Interviewer: The target is a BLUF domain-containing protein from Brevundimonas.

Target sequence: MLYRVIYAAEALGATGTSVLSLAQILGVSERNNARDEITSRMLIHAGQVLQAAEGQRGDLDRLQKRLMADPRLGDLRILSDRPIISRSFTETMGLRRLSRGVADAVLAGRPLWELSPSQAEALLDDSSQPLSAVA

Starting minibinder: MNEEEFRRIFRELVGDEEIMEIIKETIEEFGEKLVEKILNQEELSPEEEAKLLKVLKKKLKKMGKDEDKAYELKYVLKFVIQEMNQ

Backbone model:
Amino acid sequence: MLYRVIYAAEALGATGTSVLSLAQILGVSERNNARDEITSRMLIHAGQVLQAAEGQRGDLDRLQKRLMADPRLGDLRILSDRPIISRSFTETMGLRRLSRGVADAVLAGRPLWELSPSQAEALLDDSSQPLSAVA
Amino acid sequence: MNEEEFRRIFRELVGDEEIMEIIKETIEEFGEKLVEKILNQEELSPEEEAKLLKVLKKKLKKMGKDEDKAYELKYVLKFVIQEMNQ
């Protein structure tokens, strides 16, 4: 049975200011997701990380343990954990960035962990990014 | 690309000379079109992502390094390119 879990965390590298630290988090995560058949998308904004991951329960549980143990991430929170019928993501790690307009409209200064599960999914889903349409 | 600025920024952000050369060579091989997409913060296609990983893995293998580092180096490459636009 497939699940989708949405995590929010603080990137402690943002407080220590290390681009290399972030690249290591992303690279290790992508490699492990490829091995474990996890598809995912990640959004990084203002030192905060939002990640949705799709896969089998055992694989997602291992991912969660890796995230909880990573000293470069703090305050890990689960915003949503639910069964799904099929994957929405094709990427093993799809990095997303918020445009200034989307950030202002959706967040209005709030942190990522205050998003509802549906708001978090909308931000991570290409097919439902109405404010990022190209003119 | 201003090579002196690239080397200065790269040393400041990463500090590994072997990795610096791999990234520099990959940028030159990858091509201006894809570099421009990264500068404009545009998403690469799955095909372009796979090609970037292939190039990085090949260069790592040639230097006797772990090919799985290609995943990290892909993000280093993207971040360094974006920093040069500053």
């Amino acid at each position: 049975m497939l699940y989708r879990v949405i995590y929010a965390a603080e990137a402690l590298g943002a407080t220590g200011t290390s681009v290399l630290s972030l690249a290591q988090i992303l690279g290790v995560s992508e490699r492990n997701n490829a091995r474990d058949e996890i598809t995912s998308r990640m959004l990084i904004h203002a030192g905060q990380v939002l990640q949705a991951a799709e896969g089998q329960r055992g694989d997602l549980d291992r991912l969660q343990k890796r995230l909880m143990a990573d000293p470069r991430l703090g305050d890990l929170r689960i915003l949503s954990d639910r069964p799904i019928i099929s994957r929405s993501f094709t990427e093993t790690m799809g990095l997303r960035r918020l445009s200034r307009g989307v950030a202002d409209a959706v967040l209005a200064g709030r942190p990522l962990w205050e998003l509802s599960p549906s708001q978090a999914e909308a931000l991570l889903d290409d097919s439902s990014q109405p404010l990022s349409a190209v003119a | 690309m201003n090579e002196e600025e690239f080397r200065r920024i790269f040393r400041e952000l990463v500090g590994d000379e072997e990795i610096m050369e791999i990234i520099k060579e990959t940028i030159e091989e990858f091509g201006e079109k894809l570099v421009e997409k990264i500068l404009n913060q545009e998403e690469l296609s799955p095909e372009e992502e796979a090609k970037l990983l292939k190039v990085l893995k090949k260069k790592l293998k040639k230097m006797g390094k772990d090919e799985d580092k290609a995943y990290e180096l892909k993000y280093v490459l993207k971040f360094v390119i974006q920093e040069m636009n500053q």

Every structure and binding outcome here is predicted rather than measured.

The first round makes two replacements in the binder, Y75R and F79L. What happens?

Designer: Computed binding drops sharply. Both sit on binder helix 5, where Y75 lies against target A23, L26 and G27 and hydrogen-bonds to E30, while F79 covers target V19, L22, A23, L26 and L95. The variant cannot be placed reliably. This largely nonpolar patch probably suits broad rings, though the pair doesn't show which replacement matters.

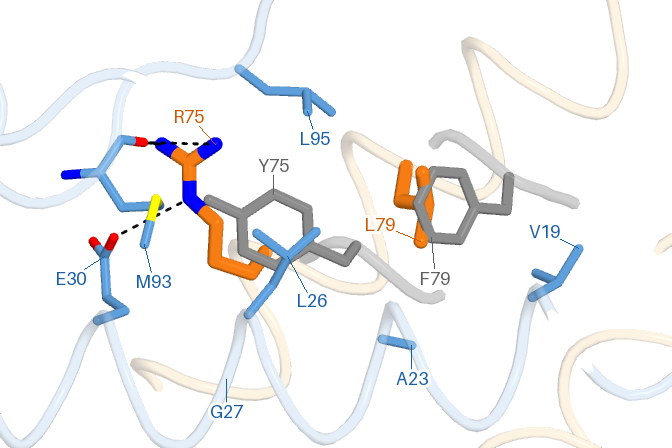
Y75R and F79L near target V19, L26, E30 and L95, with old side chains gray, new ones orange and target residues blue. Only one of the repeated predictions is pictured each time, with dashes for its possible hydrogen bonds; the text follows the consensus of the predictions, so the two can differ.

Interviewer: And Y75L alone?

Designer: That is also a large predicted loss, with no dependable pose. Leucine is hydrophobic, but lacks the ring that spreads over the target helix and the hydroxyl that reaches target E30. Either could matter.

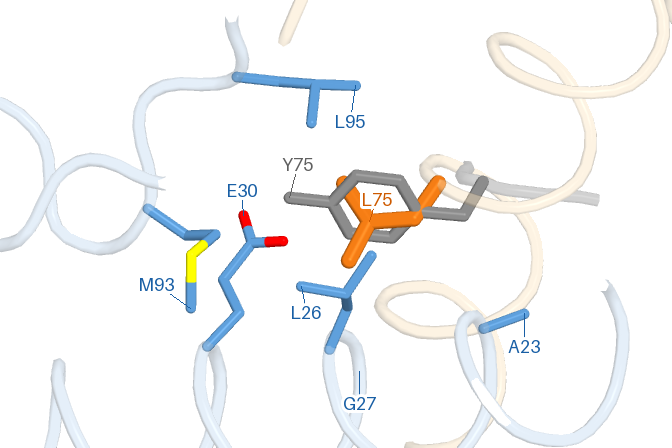
Y75L beside target A23, L26, G27 and E30.

Interviewer: What about E72L, on the same helix?

Designer: It is expected to hurt badly. Binder E72 rests against target Q24, and with leucine the binding mode becomes uncertain. A branched side chain may fit poorly there, but that contact hardly explains so large an effect.

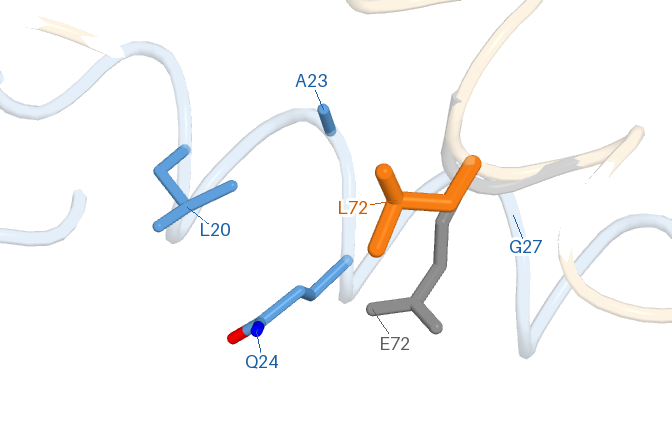
E72L near target L20, A23 and Q24.

Interviewer: How do E43R and F79Y fare together?

Designer: They underperform severely in silico, without a trustworthy pose. E43, in a binder loop, forms a salt bridge with target R96, which arginine could repel. F79Y adds a hydroxyl where the ring meets nonpolar target residues such as L22 and L26. Either may be responsible, and the starting design stays.

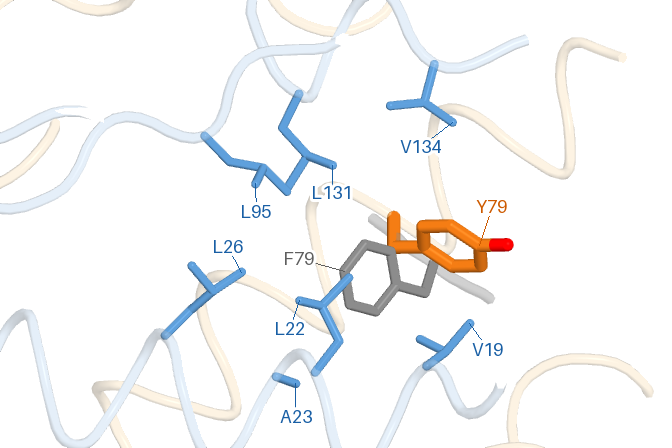
F79Y among target V19, L22, L26 and L95.

Interviewer: Next come Y71L and Q82M.

Designer: They give a predicted gain, and both enter the best design so far. On helix 5, L71 keeps tyrosine's contacts with target E30 and R31 but loses G27. M82 trades a hydrogen bond to target R97 for packing against L95 and R97, which plausibly suits a flexible, nonpolar chain. Elsewhere, binder V14 meets target L20 and binder Q41 engages target R96 and R97, while binder E43 and D68 let go of R96 and R31, respectively. Neither replacement can take sole credit.

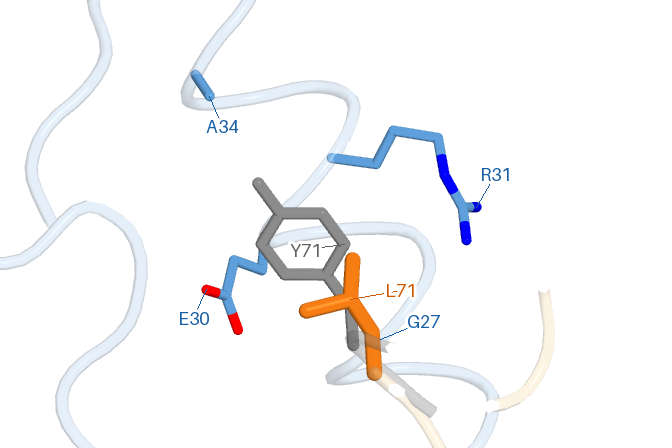
Y71L beside target G27, E30 and R31.

Interviewer: On that design, what do Q41F and E72L do?

Designer: They are predicted to weaken binding greatly, leaving no reliable pose. Binder Q41, in the loop, leans on target R96 and hydrogen-bonds to the R97 backbone, a bond phenylalanine's side chain cannot make. Binder E72 touches target A23 and Q24. Since E72L already hurts alone, this round says little about Q41F.

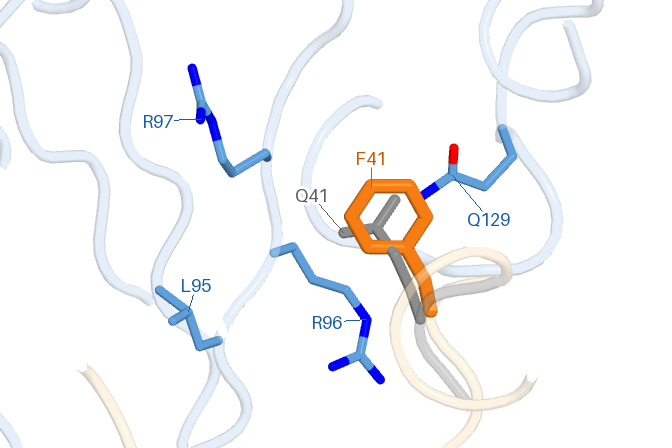
Q41F laid onto the earlier design's pose, near target R96, R97 and Q129.

Interviewer: And Q41E by itself?

Designer: Computed binding goes down. Glutamate gains a salt bridge with target R96 but loses the hydrogen bond to the R97 backbone. Glutamine's amide can donate a hydrogen bond and a carboxylate cannot, so the donor seems worth more here than the charge pair.

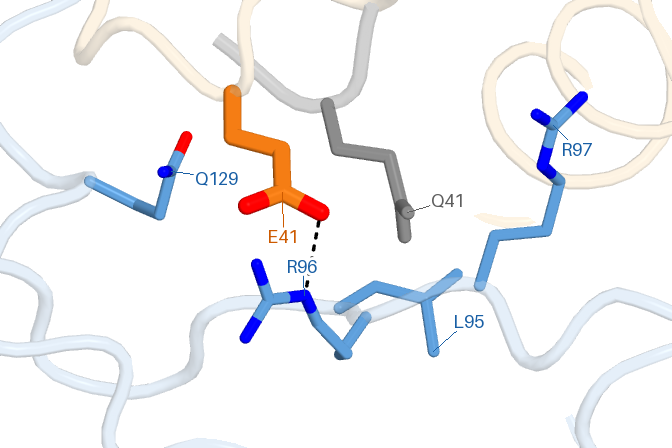
Q41E beside target R96 and R97.

Interviewer: What does E49N do?

Designer: It is predicted to strengthen binding, and it is carried forward. E49, on binder helix 4, sits close to the likewise negative target E30. Neutral asparagine hydrogen-bonds to target E91 instead. Relief of repulsion is a likely reason, perhaps aided by the new bond.

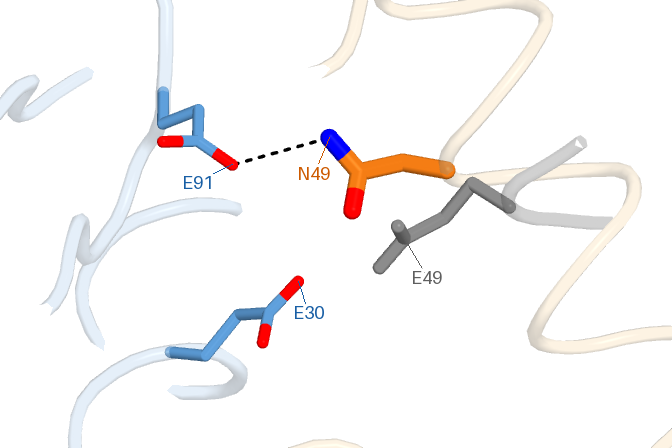
E49N with target E30 and E91.

Interviewer: How about E43K?

Designer: Computed binding is about the same, so it isn't kept. In the best design so far, binder E43 forms a salt bridge with target R41 and nestles against F89, T90 and E91, hydrogen-bonding to the latter pair, but it also sits near E91's negative charge. Lysine keeps a bond to T90 and contact with E91. Lost contacts and relieved repulsion may cancel.

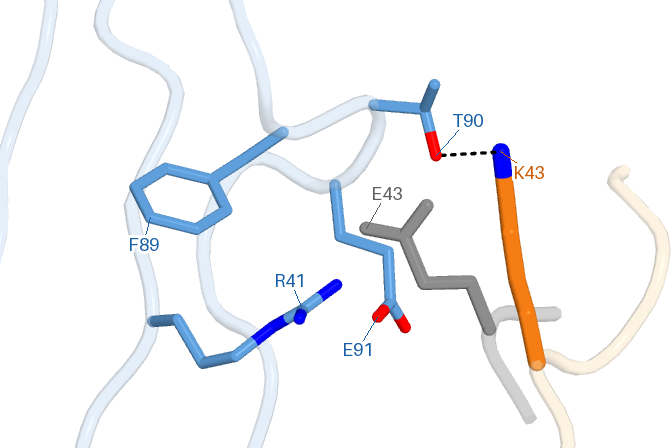
E43K near target R41, F89, T90 and E91.

Interviewer: The next round pairs Y75I with K78E.

Designer: The predicted loss is large, and the binder has no clear placement. Isoleucine cannot reproduce Y75's ring or its hydrogen bonds to target E30 and the M93 backbone. K78E, also on helix 5, turns a salt bridge with target E91 into possible repulsion. The result fits the earlier losses at position 75, but doesn't separate the replacements.

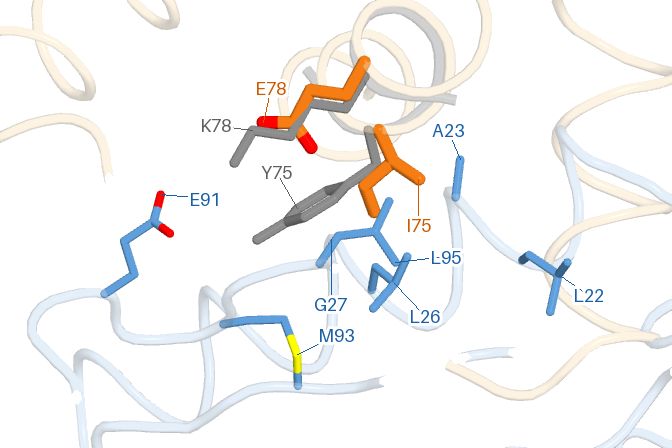
Y75I and K78E laid onto the earlier design's pose, near target L26, E91, M93 and L95.

Interviewer: What about L44I with L71K?

Designer: Computed binding falls steeply, again without a credible pose. Binder L44, in the loop, only grazes target E91, whereas binder L71 now lies against target G27, E30 and R31. Lysine might suffer from bringing positive charge near R31.

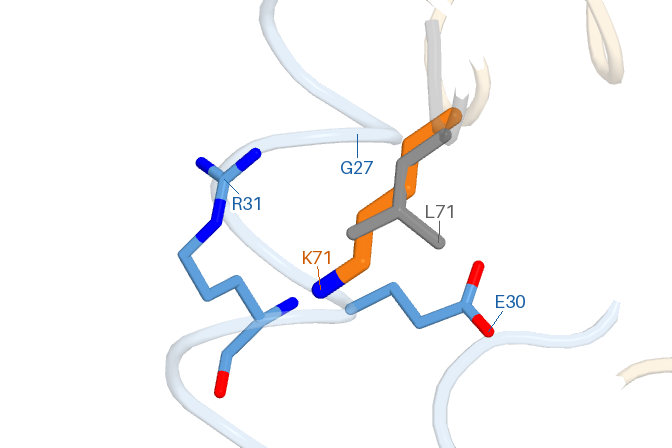
L71K laid onto the earlier design's pose, beside target G27, E30 and R31.

Interviewer: And E43A with D68Y?

Designer: They make no real difference in silico and are set aside. Alanine reduces E43's network to a contact with target E91. Position 68, on helix 5, bonds to target R31 through its own backbone, which tyrosine preserves. E43's many contacts may add little overall, unless the replacements offset each other.

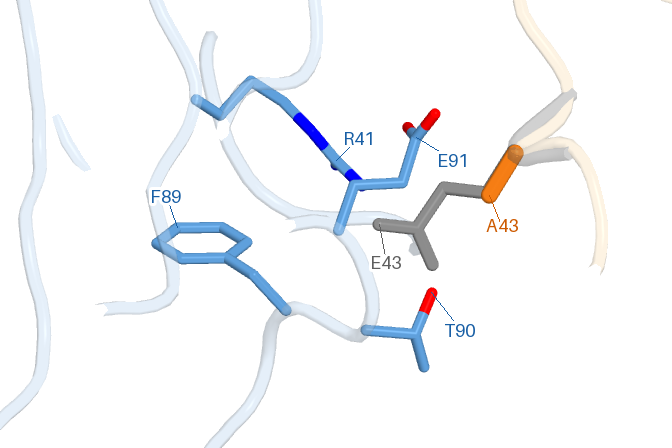
E43A near target R41, T90 and E91.

Interviewer: What happens with L44I and L71Y?

Designer: This pair outperforms the best design so far in silico, and both are kept. I44 still just brushes target E91, the restored Y71 meets target G27, E30 and R31 as leucine does, and binder N49 gains a hydrogen bond to E30. Because the lysine variant also carries L44I, tyrosine is clearly favored over lysine at 71. Its flat ring may cover the small G27 better than leucine too, but L44I could share in the gain.

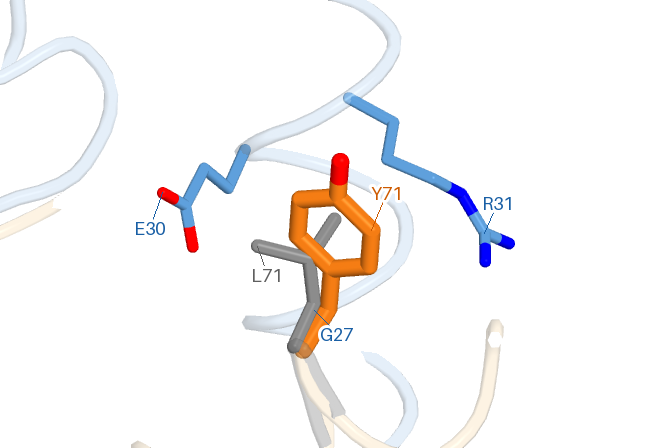
L71Y beside target G27, E30 and R31.

Interviewer: Does K78W change anything?

Designer: Predicted binding holds roughly level, so K78 stays. Tryptophan gives up the salt bridge with target E91 and settles against L95 and R96. Binder I44 and D68 gain contacts while E43 and P46 lose some, so the exchange seems to balance.

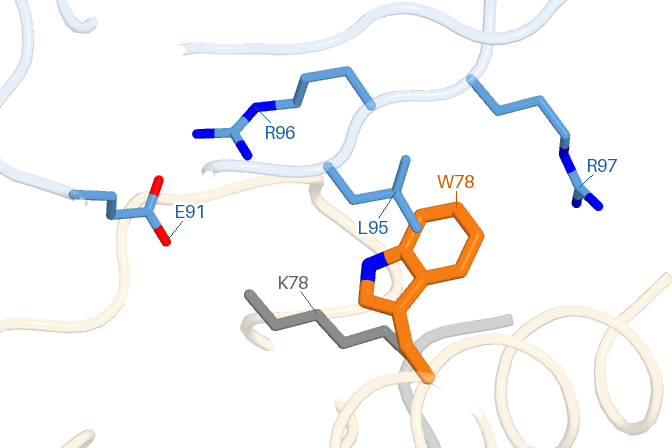
K78W near target E91, L95 and R96.

Interviewer: And K74R?

Designer: It is expected to hurt. Both side chains form a salt bridge from helix 5 to target E30, but with arginine, binder E43 loses its hold on target F89 and the E91 backbone, and binder P46 leaves target T90. The bulkier group may nudge that neighboring stretch out of place.

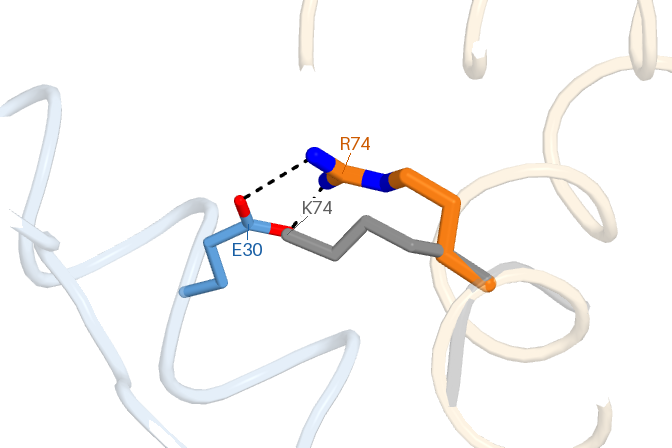
K74R with target E30.

Interviewer: What does E72M do?

Designer: It is essentially neutral in silico and isn't adopted. Methionine touches target A23 and Q24 just as glutamate does. The charge therefore looks dispensable, and given the leucine result, a flexible, unbranched shape may be what counts.

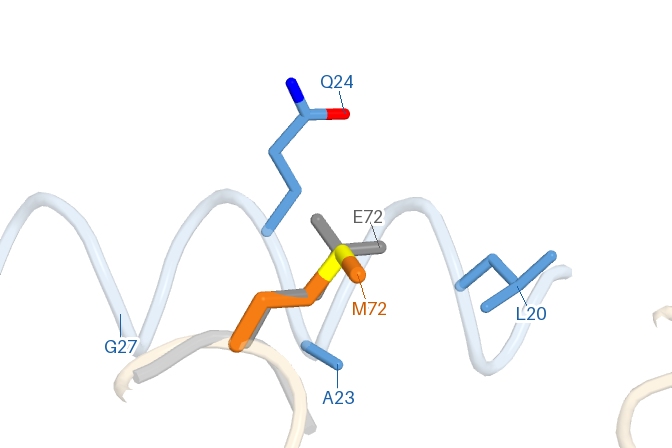
E72M beside target A23 and Q24.

Interviewer: How does K33E fare?

Designer: Computed binding goes up, and it joins the best design so far. Neither residue at this site on binder helix 3 makes lasting contact with the target. Elsewhere, the backbone of binder N40 gains a hydrogen bond to target S128, and binder D68 meets target R31. The effect appears indirect, and the contacts don't reveal its cause.

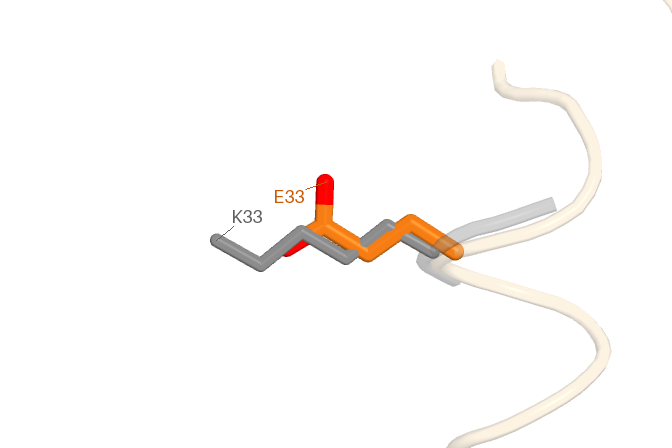
K33E, with no target residue close enough to be drawn.

Interviewer: What about Q41F with Y71F?

Designer: They are predicted to weaken binding greatly. F71 keeps tyrosine's contacts with target G27, E30 and R31. F41 still touches target R96 and R97, but loses glutamine's packing against Q129 and L131 and its hydrogen bonds to the R97 and Q129 backbones. Backbone bonds from binder L39 and N40 to target L131, S128 and Q129 also vanish. That points toward Q41F, though it isn't isolated.

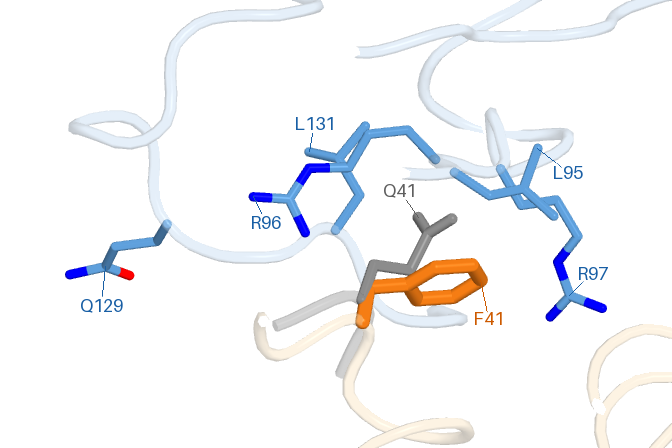
Q41F near target R96, R97, Q129 and L131.

Interviewer: Which design is best overall?

Designer: The one carrying K33E, L44I, E49N and Q82M, with position 71 back to tyrosine. It shows a large predicted gain over the start, and its interface is modelled with confidence.

Final sequence: MNEEEFRRIFRELVGDEEIMEIIKETIEEFGEELVEKILNQEEISPEENAKLLKVLKKKLKKMGKDEDKAYELKYVLKFVIMEMNQ

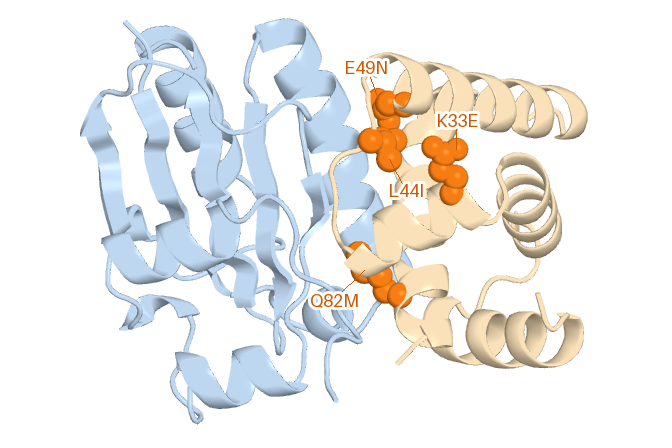
The final complex, with the target pale blue, the binder pale orange and side chains that differ from the start as orange spheres.

Interviewer: So what does this target want from a binder?

Designer: The predictions favor a helix presenting aromatic rings: Y71 over target G27, E30 and R31, Y75 reaching across L26 to bond with E30, and F79 among V19, L22, L26 and L95. The evidence is firmest for Y75, while F79 and the neighboring M82 change only in pairs. They also favor a polar anchor in the loop, with binder Q41 bonding to the target backbone at R97 and Q129. Near target E30, they prefer lysine to arginine at binder position 74 and a neutral amide to an acid at 49.

Binder position 43 looks fairly tolerant, 78 accepts lysine or tryptophan, and 72 accepts glutamate or methionine. Away from the interface, glutamate is favored over lysine at 33. The predictions argue against removing the tyrosine at 75, replacing the amide at 41, or putting leucine at 72 or lysine at 71.